The target is Photosystem reaction center subunit H from Methanobacterium, possibly a single domain of it: MKISDELKGKEVVDDSGNRIGTIRDVKMNPESDKVESLVITEGGDASKMGLGDKKVVSYTNVDSVGDKIVLRGSLSR

The starting binder is an antibody Fv: VH: EVQLLQSGAELVRPGALVKLSCKASGFSIKTGRIHWVKQRPEQGLEWFGWINAFFGNDIYDPKFQGKASITADTSSNTAYLQLSSLTSEDTAVYYCAGGKRHFSPGGYWGQGTSVTVSS VL: DVLMTQTPLSLPVSLGDQASISCRSSQSLLDDNGINYLEWYLQKPGQSPKLLIYKGHKLASGVPDRFSGSGSGTDFTLKISRVEAEDLGVYYCFQTFSIPDTFGGGTKLEIK

Predicted starting complex, target first:
Amino acid sequence: MKISDELKGKEVVDDSGNRIGTIRDVKMNPESDKVESLVITEGGDASKMGLGDKKVVSYTNVDSVGDKIVLRGSLSR
Amino acid sequence: EVQLLQSGAELVRPGALVKLSCKASGFSIKTGRIHWVKQRPEQGLEWFGWINAFFGNDIYDPKFQGKASITADTSSNTAYLQLSSLTSEDTAVYYCAGGKRHFSPGGYWGQGTSVTVSS
Amino acid sequence: DVLMTQTPLSLPVSLGDQASISCRSSQSLLDDNGINYLEWYLQKPGQSPKLLIYKGHKLASGVPDRFSGSGSGTDFTLKISRVEAEDLGVYYCFQTFSIPDTFGGGTKLEIK
Repeated sequence: MKISDELKGKEVVDDSGNRIGTIRDVKMNPESDKVESLVITEGGDASKMGLGDKKVVSYTNVDSVGDKIVLRGSLSR
Repeated sequence: EVQLLQSGAELVRPGALVKLSCKASGFSIKTGRIHWVKQRPEQGLEWFGWINAFFGNDIYDPKFQGKASITADTSSNTAYLQLSSLTSEDTAVYYCAGGKRHFSPGGYWGQGTSVTVSS
Repeated sequence: DVLMTQTPLSLPVSLGDQASISCRSSQSLLDDNGINYLEWYLQKPGQSPKLLIYKGHKLASGVPDRFSGSGSGTDFTLKISRVEAEDLGVYYCFQTFSIPDTFGGGTKLEIK
């Protein structure tokens, strides 16, 4: 299973557990074949259905990966 | 019980290469970062870098790029630090640290691996 | 790189004293959500470092409440309300706001 398939649809929360949105897509670095950034549809229930504003965050802002993706607070990295 | 168990002490010659291991139990190294930290005799702590085993991405302090290579094997739940072109400046204790989350209470450290580079 | 400056370098105390250790960063560690990416560690003689405080003020699991962290942005303080023998060792502040992550130089807490 590709890493992108494992990530798409996962809920994204901040370090305090507040919902940020849902993983819509994953951008890969073509030279390394590793994840470069995550594309997130922001918001609550609408983001689960792909509605809402999109945000791109670097993989370096990911604090942990589990049932949810936890980002460092407000993407300040 | 969450634990990071590091490989045994190394006594090596200048110019050699060494690979240190850090085996996690009680959690998956895919969930967060594994950091590597250096401590020279009677000196402070120095951050080398981290790896996120889920993404496979490794990040380094620029001072140690070329010296250090951080890798992970998710099937054995083990992180590795490879040090190359060893000199007396590399004589130190090397710690791995991490857990389920970088900011989780109780953050976990290995016991340290002593590397001695004898000229 | 974020420079982390700790003072004092050595802090001699008597058991039962209050102790206060300062850490200053060369840039703010405060994010847009009000989270400070500042941690405090204790390394006892012959042991691995142990996390005491994270996010500038939150006690790690199992850490006695005689430890407290305060401050924000660039100036942080670790306090021990009553020093016990088990508190002796070297204290480090550590920032994870900006890569490379950096430690302070350490503060040795020791008996007078």

Numbering runs sequentially along each chain. Binder residues are labelled heavy-chain or light-chain, and unlabelled residues belong to the target.

The heavy chain meets a largely hydrophobic patch formed by helical Ile3, Leu7 and Tyr59, strand residues Val35 and Val65, and loop residue Val62. The light chain meets polar loops carrying Asp15, Arg72 and Ser74. All structures and outcomes here come from computation, not experiment. Each variant is compared with the parent sequence, the best design up to that point.

## Variant 1

Q: Heavy-chain Asp58, in CDR-H2, grazes Lys34. Does heavy-chain Asp58Glu leave binding intact?

A: Yes, predicted binding is essentially untouched, and the parent stays. The longer acid forms a salt bridge with Lys34, but light-chain Asn33 loses Ser74, perhaps offsetting it.

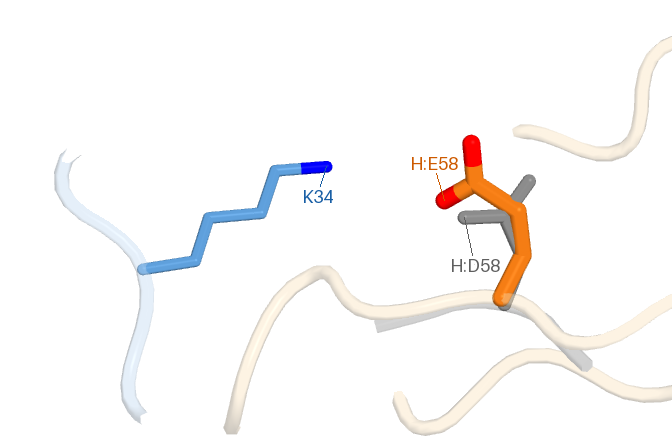
Heavy-chain Asp58Glu beside Lys34, with the old side chain gray, the new one orange and the target blue. In every panel, a dashed line is a polar contact in that particular model; only those that persist from model to model count as bonds in the text.

## Variant 2

Q: What consequence does heavy-chain Asp58Phe, at that same spot beside Lys34, have for binding?

A: Predicted binding becomes weaker. The ring only brushes Tyr59, and the Ser74 contact again disappears. An acid probably suits the neighboring lysine better.

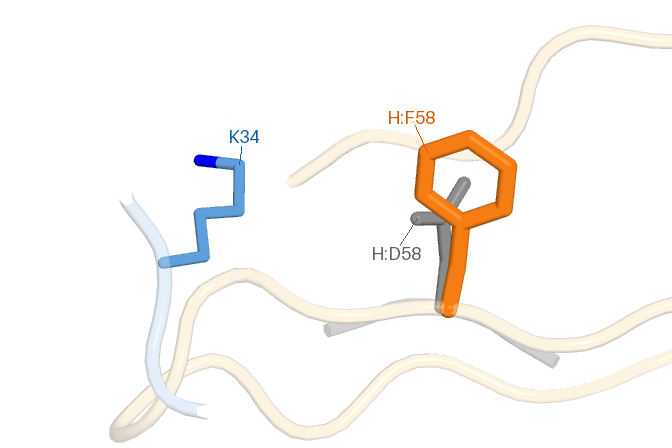
Heavy-chain Asp58Phe near Lys34.

## Variant 3

Q: Heavy-chain Asn52, in CDR-H2, makes no lasting target contact. Gain, loss or no change from heavy-chain Asn52Phe?

A: A large predicted gain, and this becomes the parent sequence. The ring lies along Val62, Asp63, Ser64 and Val65, probably covering surface the small amide left unused. Heavy-chain Thr31 also settles against Val65.

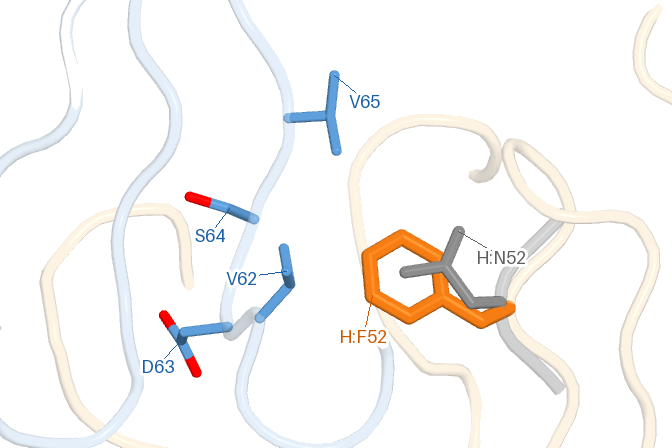
Heavy-chain Asn52Phe with Val62, Asp63, Ser64 and Val65.

## Variant 4

Q: Heavy-chain Phe103, in CDR-H3, now lacks steady contact, while light-chain Thr96, in CDR-L3, hydrogen-bonds to Arg72 through backbone and side chain. Is heavy-chain Phe103Tyr + light-chain Thr96Trp better, worse or equivalent?

A: A worse binder, as modelled. The tyrosine reaches Asp15 and Asp63, while the tryptophan leans on Arg72, keeping only the backbone bond. Losing the hydroxyl may matter, but the mutations cannot be separated.

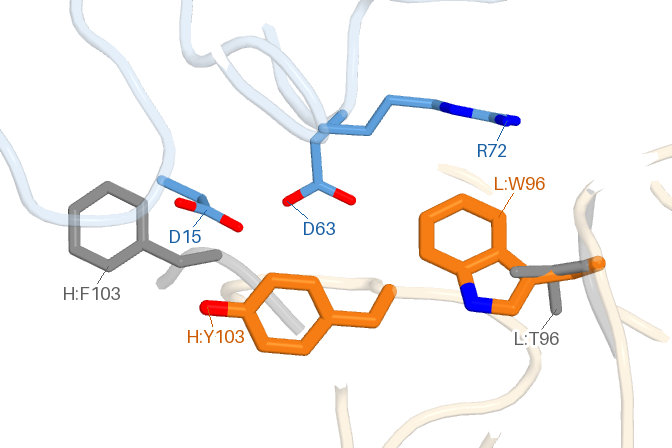
Heavy-chain Phe103Tyr + light-chain Thr96Trp with Asp15, Asp63 and Arg72, the old binder laid onto the new pose.

## Variant 5

Q: Heavy-chain Phe55, in CDR-H2, nestles among Val35, Tyr59, Val62 and Val65; heavy-chain Ser104 has no stable contact. Does heavy-chain Phe55Leu + Ser104Thr leave binding intact?

A: No, it impairs predicted binding. The leucine gains a backbone bond to Val35 but loses Tyr59 and Val65, and the threonine stays unengaged. An underfilled patch is plausible, though not isolated.

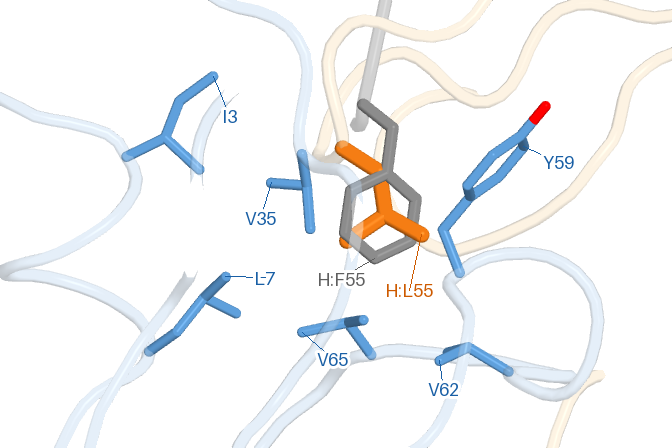
Heavy-chain Phe55Leu with Val35, Tyr59, Val62 and Val65.

## Variant 6

Q: Heavy-chain Phe54, in CDR-H2, rests against Ile3, Glu6, Leu7 and Val65. How does heavy-chain Phe54Trp affect binding?

A: Binding is predicted to become much weaker. The larger ring reaches Lys10 but abandons Ile3 and Glu6, suggesting a poor fit between helix and strand.

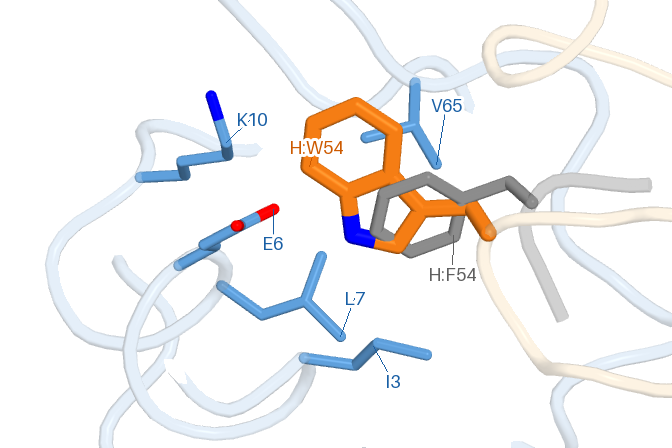
Heavy-chain Phe54Trp with Ile3, Glu6, Leu7, Lys10 and Val65.

## Variant 7

Q: Gain, loss or no change from heavy-chain Phe54Thr, which puts a small side chain in that same niche?

A: A computed loss. Threonine keeps only Val65, and the binder shifts position. It is probably too short to reach the helix.

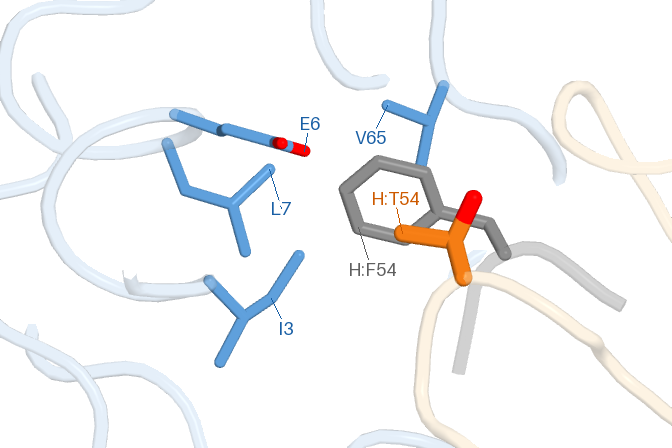
Heavy-chain Phe54Thr with Ile3, Glu6, Leu7 and Val65.

## Variant 8

Q: Heavy-chain Thr31, in CDR-H1, touches Val65 and bonds to it backbone to backbone. Light-chain Lys55, in CDR-L2, lies against Asp15 in a salt bridge. Is heavy-chain Thr31His + light-chain Lys55Arg better, worse or equivalent?

A: A worse binder, by prediction. Histidine preserves the Val65 contacts. Arginine keeps the salt bridge, lies less snugly on Asp15 and bonds to the Arg72 backbone. These contacts do not clearly explain the decline.

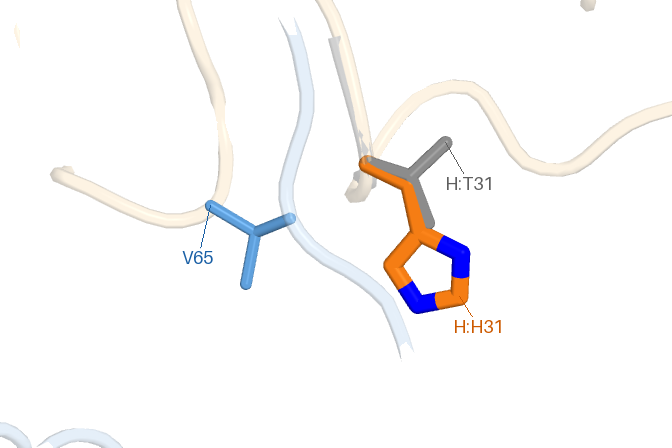
Heavy-chain Thr31His beside Val65.

## Variant 9

Q: Heavy-chain Arg33, in CDR-H1, hydrogen-bonds to the backbones of Thr60 and Val62, close to the like-charged Arg72. Does heavy-chain Arg33Asp leave binding intact?

A: No, modelled binding is impaired. Aspartate finds no steady partner. Arginine's reach and hydrogen-bond donors apparently outweigh any repulsion from Arg72.

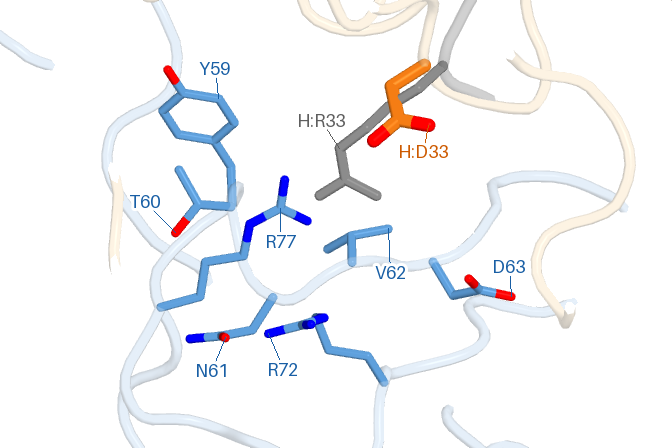
Heavy-chain Arg33Asp with Thr60, Val62 and Arg72.

## Variant 10

Q: Heavy-chain Phe55 sits among Val35, Tyr59, Val62 and Val65. What does heavy-chain Phe55Trp do to binding?

A: Predicted binding becomes far weaker. Tryptophan keeps those partners and adds Ile3, Leu7 and Leu38, but heavy-chain Thr31 and light-chain Asn33 lose contacts. Its bulk may unsettle the wider interface.

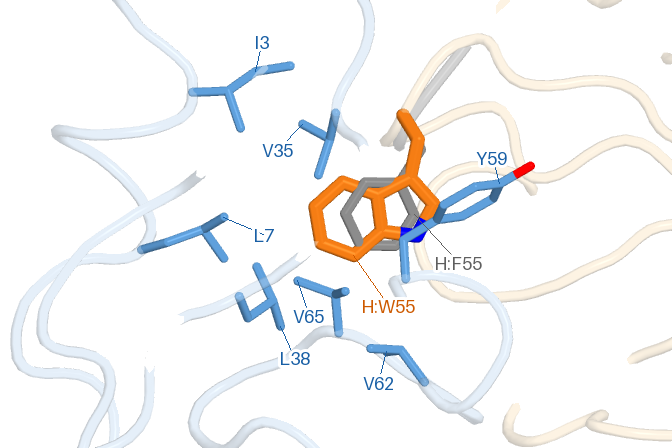
Heavy-chain Phe55Trp with Ile3, Leu7, Val35, Leu38, Tyr59, Val62 and Val65.

## Variant 11

Q: Heavy-chain Phe54 contacts Ile3, Glu6, Leu7 and Val65, and light-chain Lys55 pairs with Asp15. Gain, loss or no change from heavy-chain Phe54Lys + light-chain Lys55Ile?

A: A large predicted loss, with no reliable placement of the binder. Putting charge into a hydrophobic patch and removing a salt bridge could each contribute.

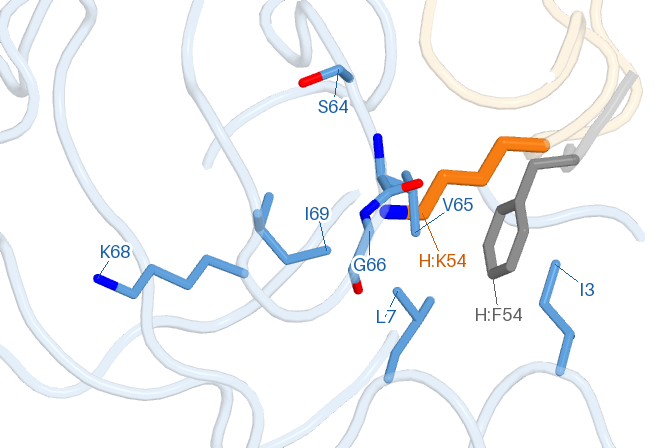
Heavy-chain Phe54Lys near Ile3, Leu7 and Val65, the variant laid onto the parent's pose.

## Variant 12

Q: Light-chain Asn33, in CDR-L1, touches Ser74 and Ser76 and bonds to the backbones of Ser74 and Leu75. Is light-chain Asn33Gln better, worse or equivalent?

A: About equivalent in prediction, so the parent stays. Glutamine merely touches Ser74, but light-chain Asp32 gains a hydrogen bond to Ser76, possibly compensating.

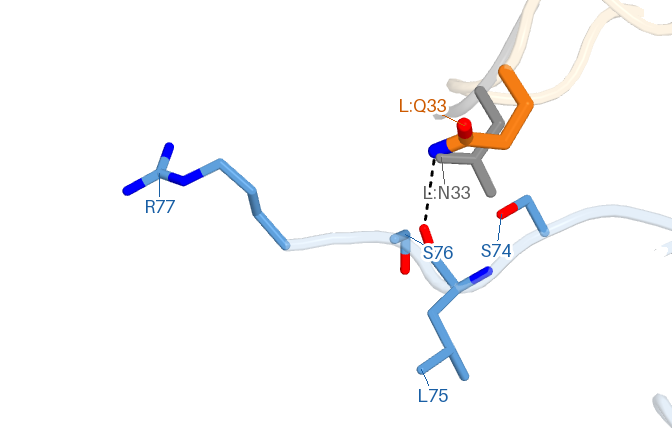
Light-chain Asn33Gln with Ser74, Leu75 and Ser76.

## Variant 13

Q: Heavy-chain Lys30, in CDR-H1, has no persistent contact, and light-chain Asp32, in CDR-L1, skims Ser76. Does heavy-chain Lys30Arg + light-chain Asp32Asn leave binding intact?

A: Yes, and predicted binding improves, so both mutations join the parent sequence. Arginine forms a salt bridge with Glu6, while asparagine still only skims Ser76. The bridge may help, but neither mutation is tested alone.

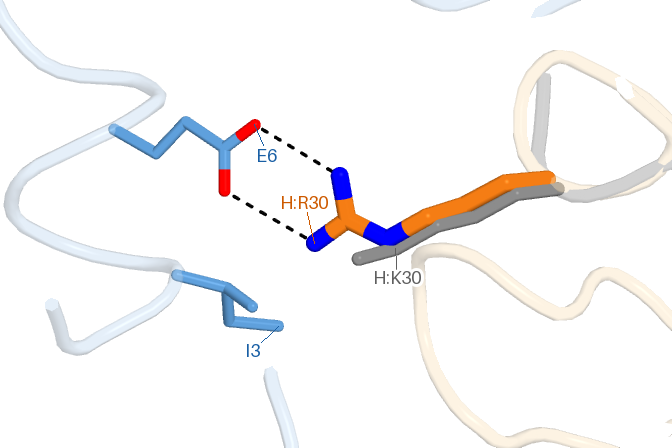
Heavy-chain Lys30Arg with Ile3 and Glu6.

## Variant 14

Q: Heavy-chain Phe54 still meets Ile3, Glu6, Leu7 and Val65, and light-chain Thr96 holds Arg72. What consequence does heavy-chain Phe54Tyr + light-chain Thr96Gly have?

A: Computed binding becomes much weaker. Tyrosine keeps the hydrophobic partners and hydrogen-bonds to Glu6; glycine retains only the backbone bond to Arg72. A crowded niche or the lost threonine hydroxyl could be responsible.

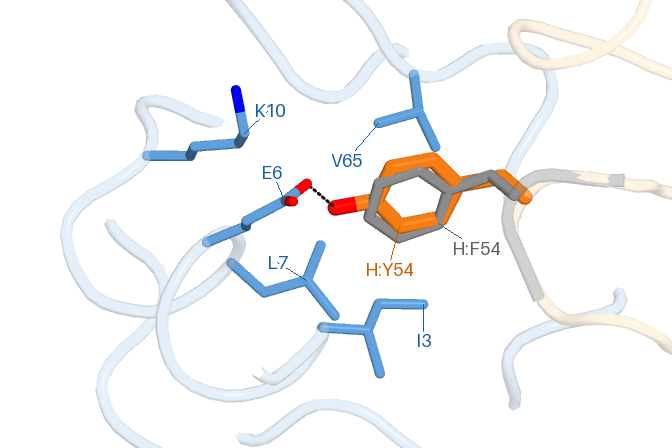
Heavy-chain Phe54Tyr with Ile3, Glu6, Leu7 and Val65.

## Variant 15

Q: Heavy-chain Arg33 bonds to the Thr60 and Val62 backbones, while heavy-chain Arg101, in CDR-H3, now just grazes Asp63. Gain, loss or no change from heavy-chain Arg33Asn + Arg101Gln?

A: A predicted loss. Asparagine only brushes Val62, and glutamine still grazes Asp63. The missing backbone bonds are the likelier cause, echoing variant 9.

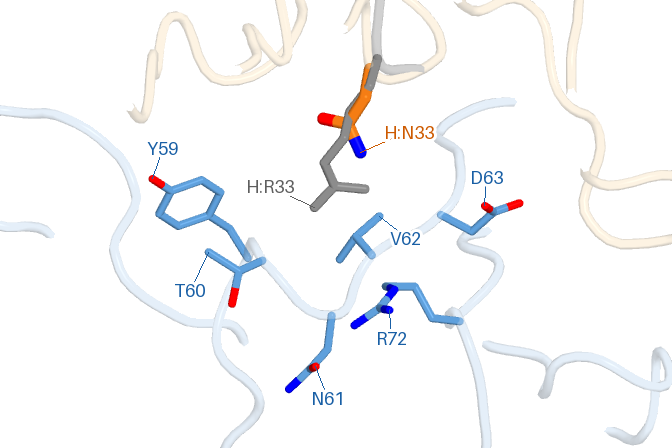
Heavy-chain Arg33Asn with Thr60, Val62 and Arg72.

## Variant 16

Q: Light-chain Asn32 has slight contact with Ser76. Is light-chain Asn32Thr better, worse or equivalent?

A: Equivalent, as modelled, and the parent stays. Threonine makes no steady contact, suggesting that this edge position contributes little directly.

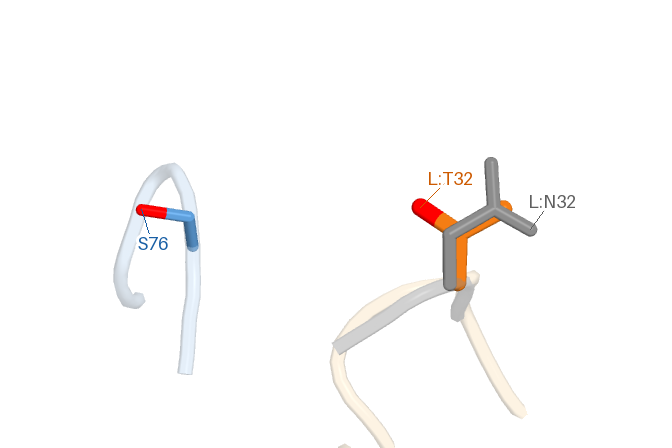
Light-chain Asn32Thr near Ser76.

## Variant 17

Q: Heavy-chain Arg101 hardly reaches Asp63. Does heavy-chain Arg101Met leave binding intact?

A: Yes, predicted binding is essentially untouched, and the parent is kept. Methionine is equally peripheral, so the charge seems dispensable. This also points toward heavy-chain Arg33Asn as the trouble in variant 15.

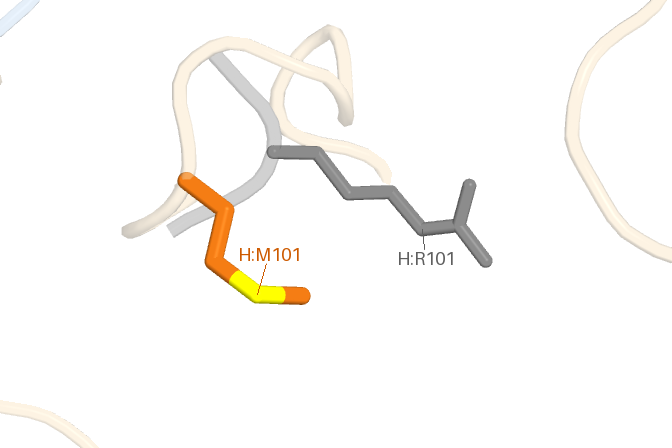
Heavy-chain Arg101Met, with no target residue close enough to draw.

## Variant 18

Q: Heavy-chain Phe54 and Phe55 together cover the patch from Ile3 to Tyr59. How does heavy-chain Phe54Leu + Phe55Leu affect binding?

A: Predicted binding becomes far weaker. The first leucine loses Ile3 and Glu6, and the second loses Tyr59 and Val65. New polar contacts with Lys34 and Val35 apparently cannot replace the rings' broad coverage.

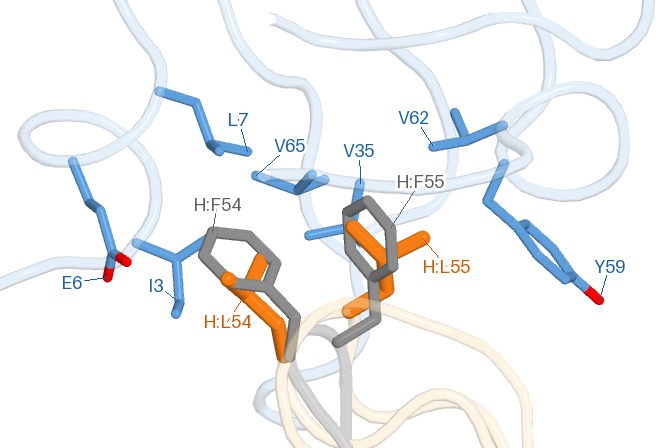
Heavy-chain Phe54Leu + Phe55Leu with Ile3, Glu6, Leu7, Val35, Tyr59, Val62 and Val65.

## What the target favors

The best design is variant 13, carrying heavy-chain Lys30Arg + Asn52Phe and light-chain Asp32Asn. It is predicted to bind far better than the start, with a confidently modelled interface: VH: EVQLLQSGAELVRPGALVKLSCKASGFSIRTGRIHWVKQRPEQGLEWFGWIFAFFGNDIYDPKFQGKASITADTSSNTAYLQLSSLTSEDTAVYYCAGGKRHFSPGGYWGQGTSVTVSS VL: DVLMTQTPLSLPVSLGDQASISCRSSQSLLDNNGINYLEWYLQKPGQSPKLLIYKGHKLASGVPDRFSGSGSGTDFTLKISRVEAEDLGVYYCFQTFSIPDTFGGGTKLEIK

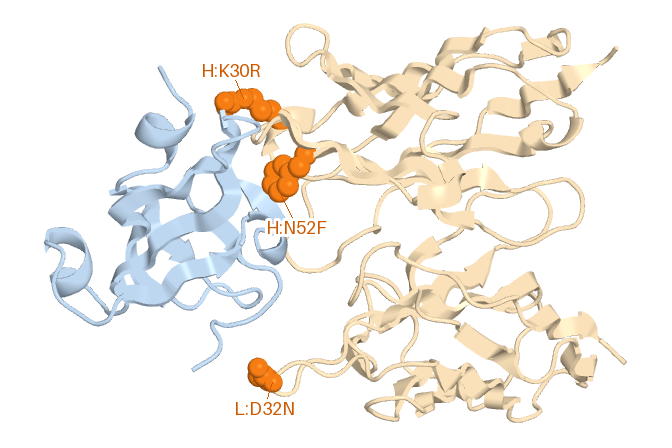
The final complex, target pale blue and binder pale orange, with side chains that differ from the start as orange spheres.

The predictions favor phenylalanines at heavy-chain 52, 54 and 55, clustered around Val65 and covering the hydrophobic patch. Around them, they favor heavy-chain Arg33 bonding to the target's backbone and, less certainly, heavy-chain Arg30 facing Glu6. Light-chain Lys55 at Asp15 and light-chain Thr96 at Arg72 appear worth keeping, though each is changed only alongside another mutation. Heavy-chain 101 and light-chain 32 and 33 tolerate the single replacements tried.

The predictions argue against larger, smaller or charged replacements at heavy-chain 54, leucine or tryptophan at heavy-chain 55, short side chains at heavy-chain 33, and phenylalanine at heavy-chain 58. On this target, a close fit appears to matter more than additional contacts.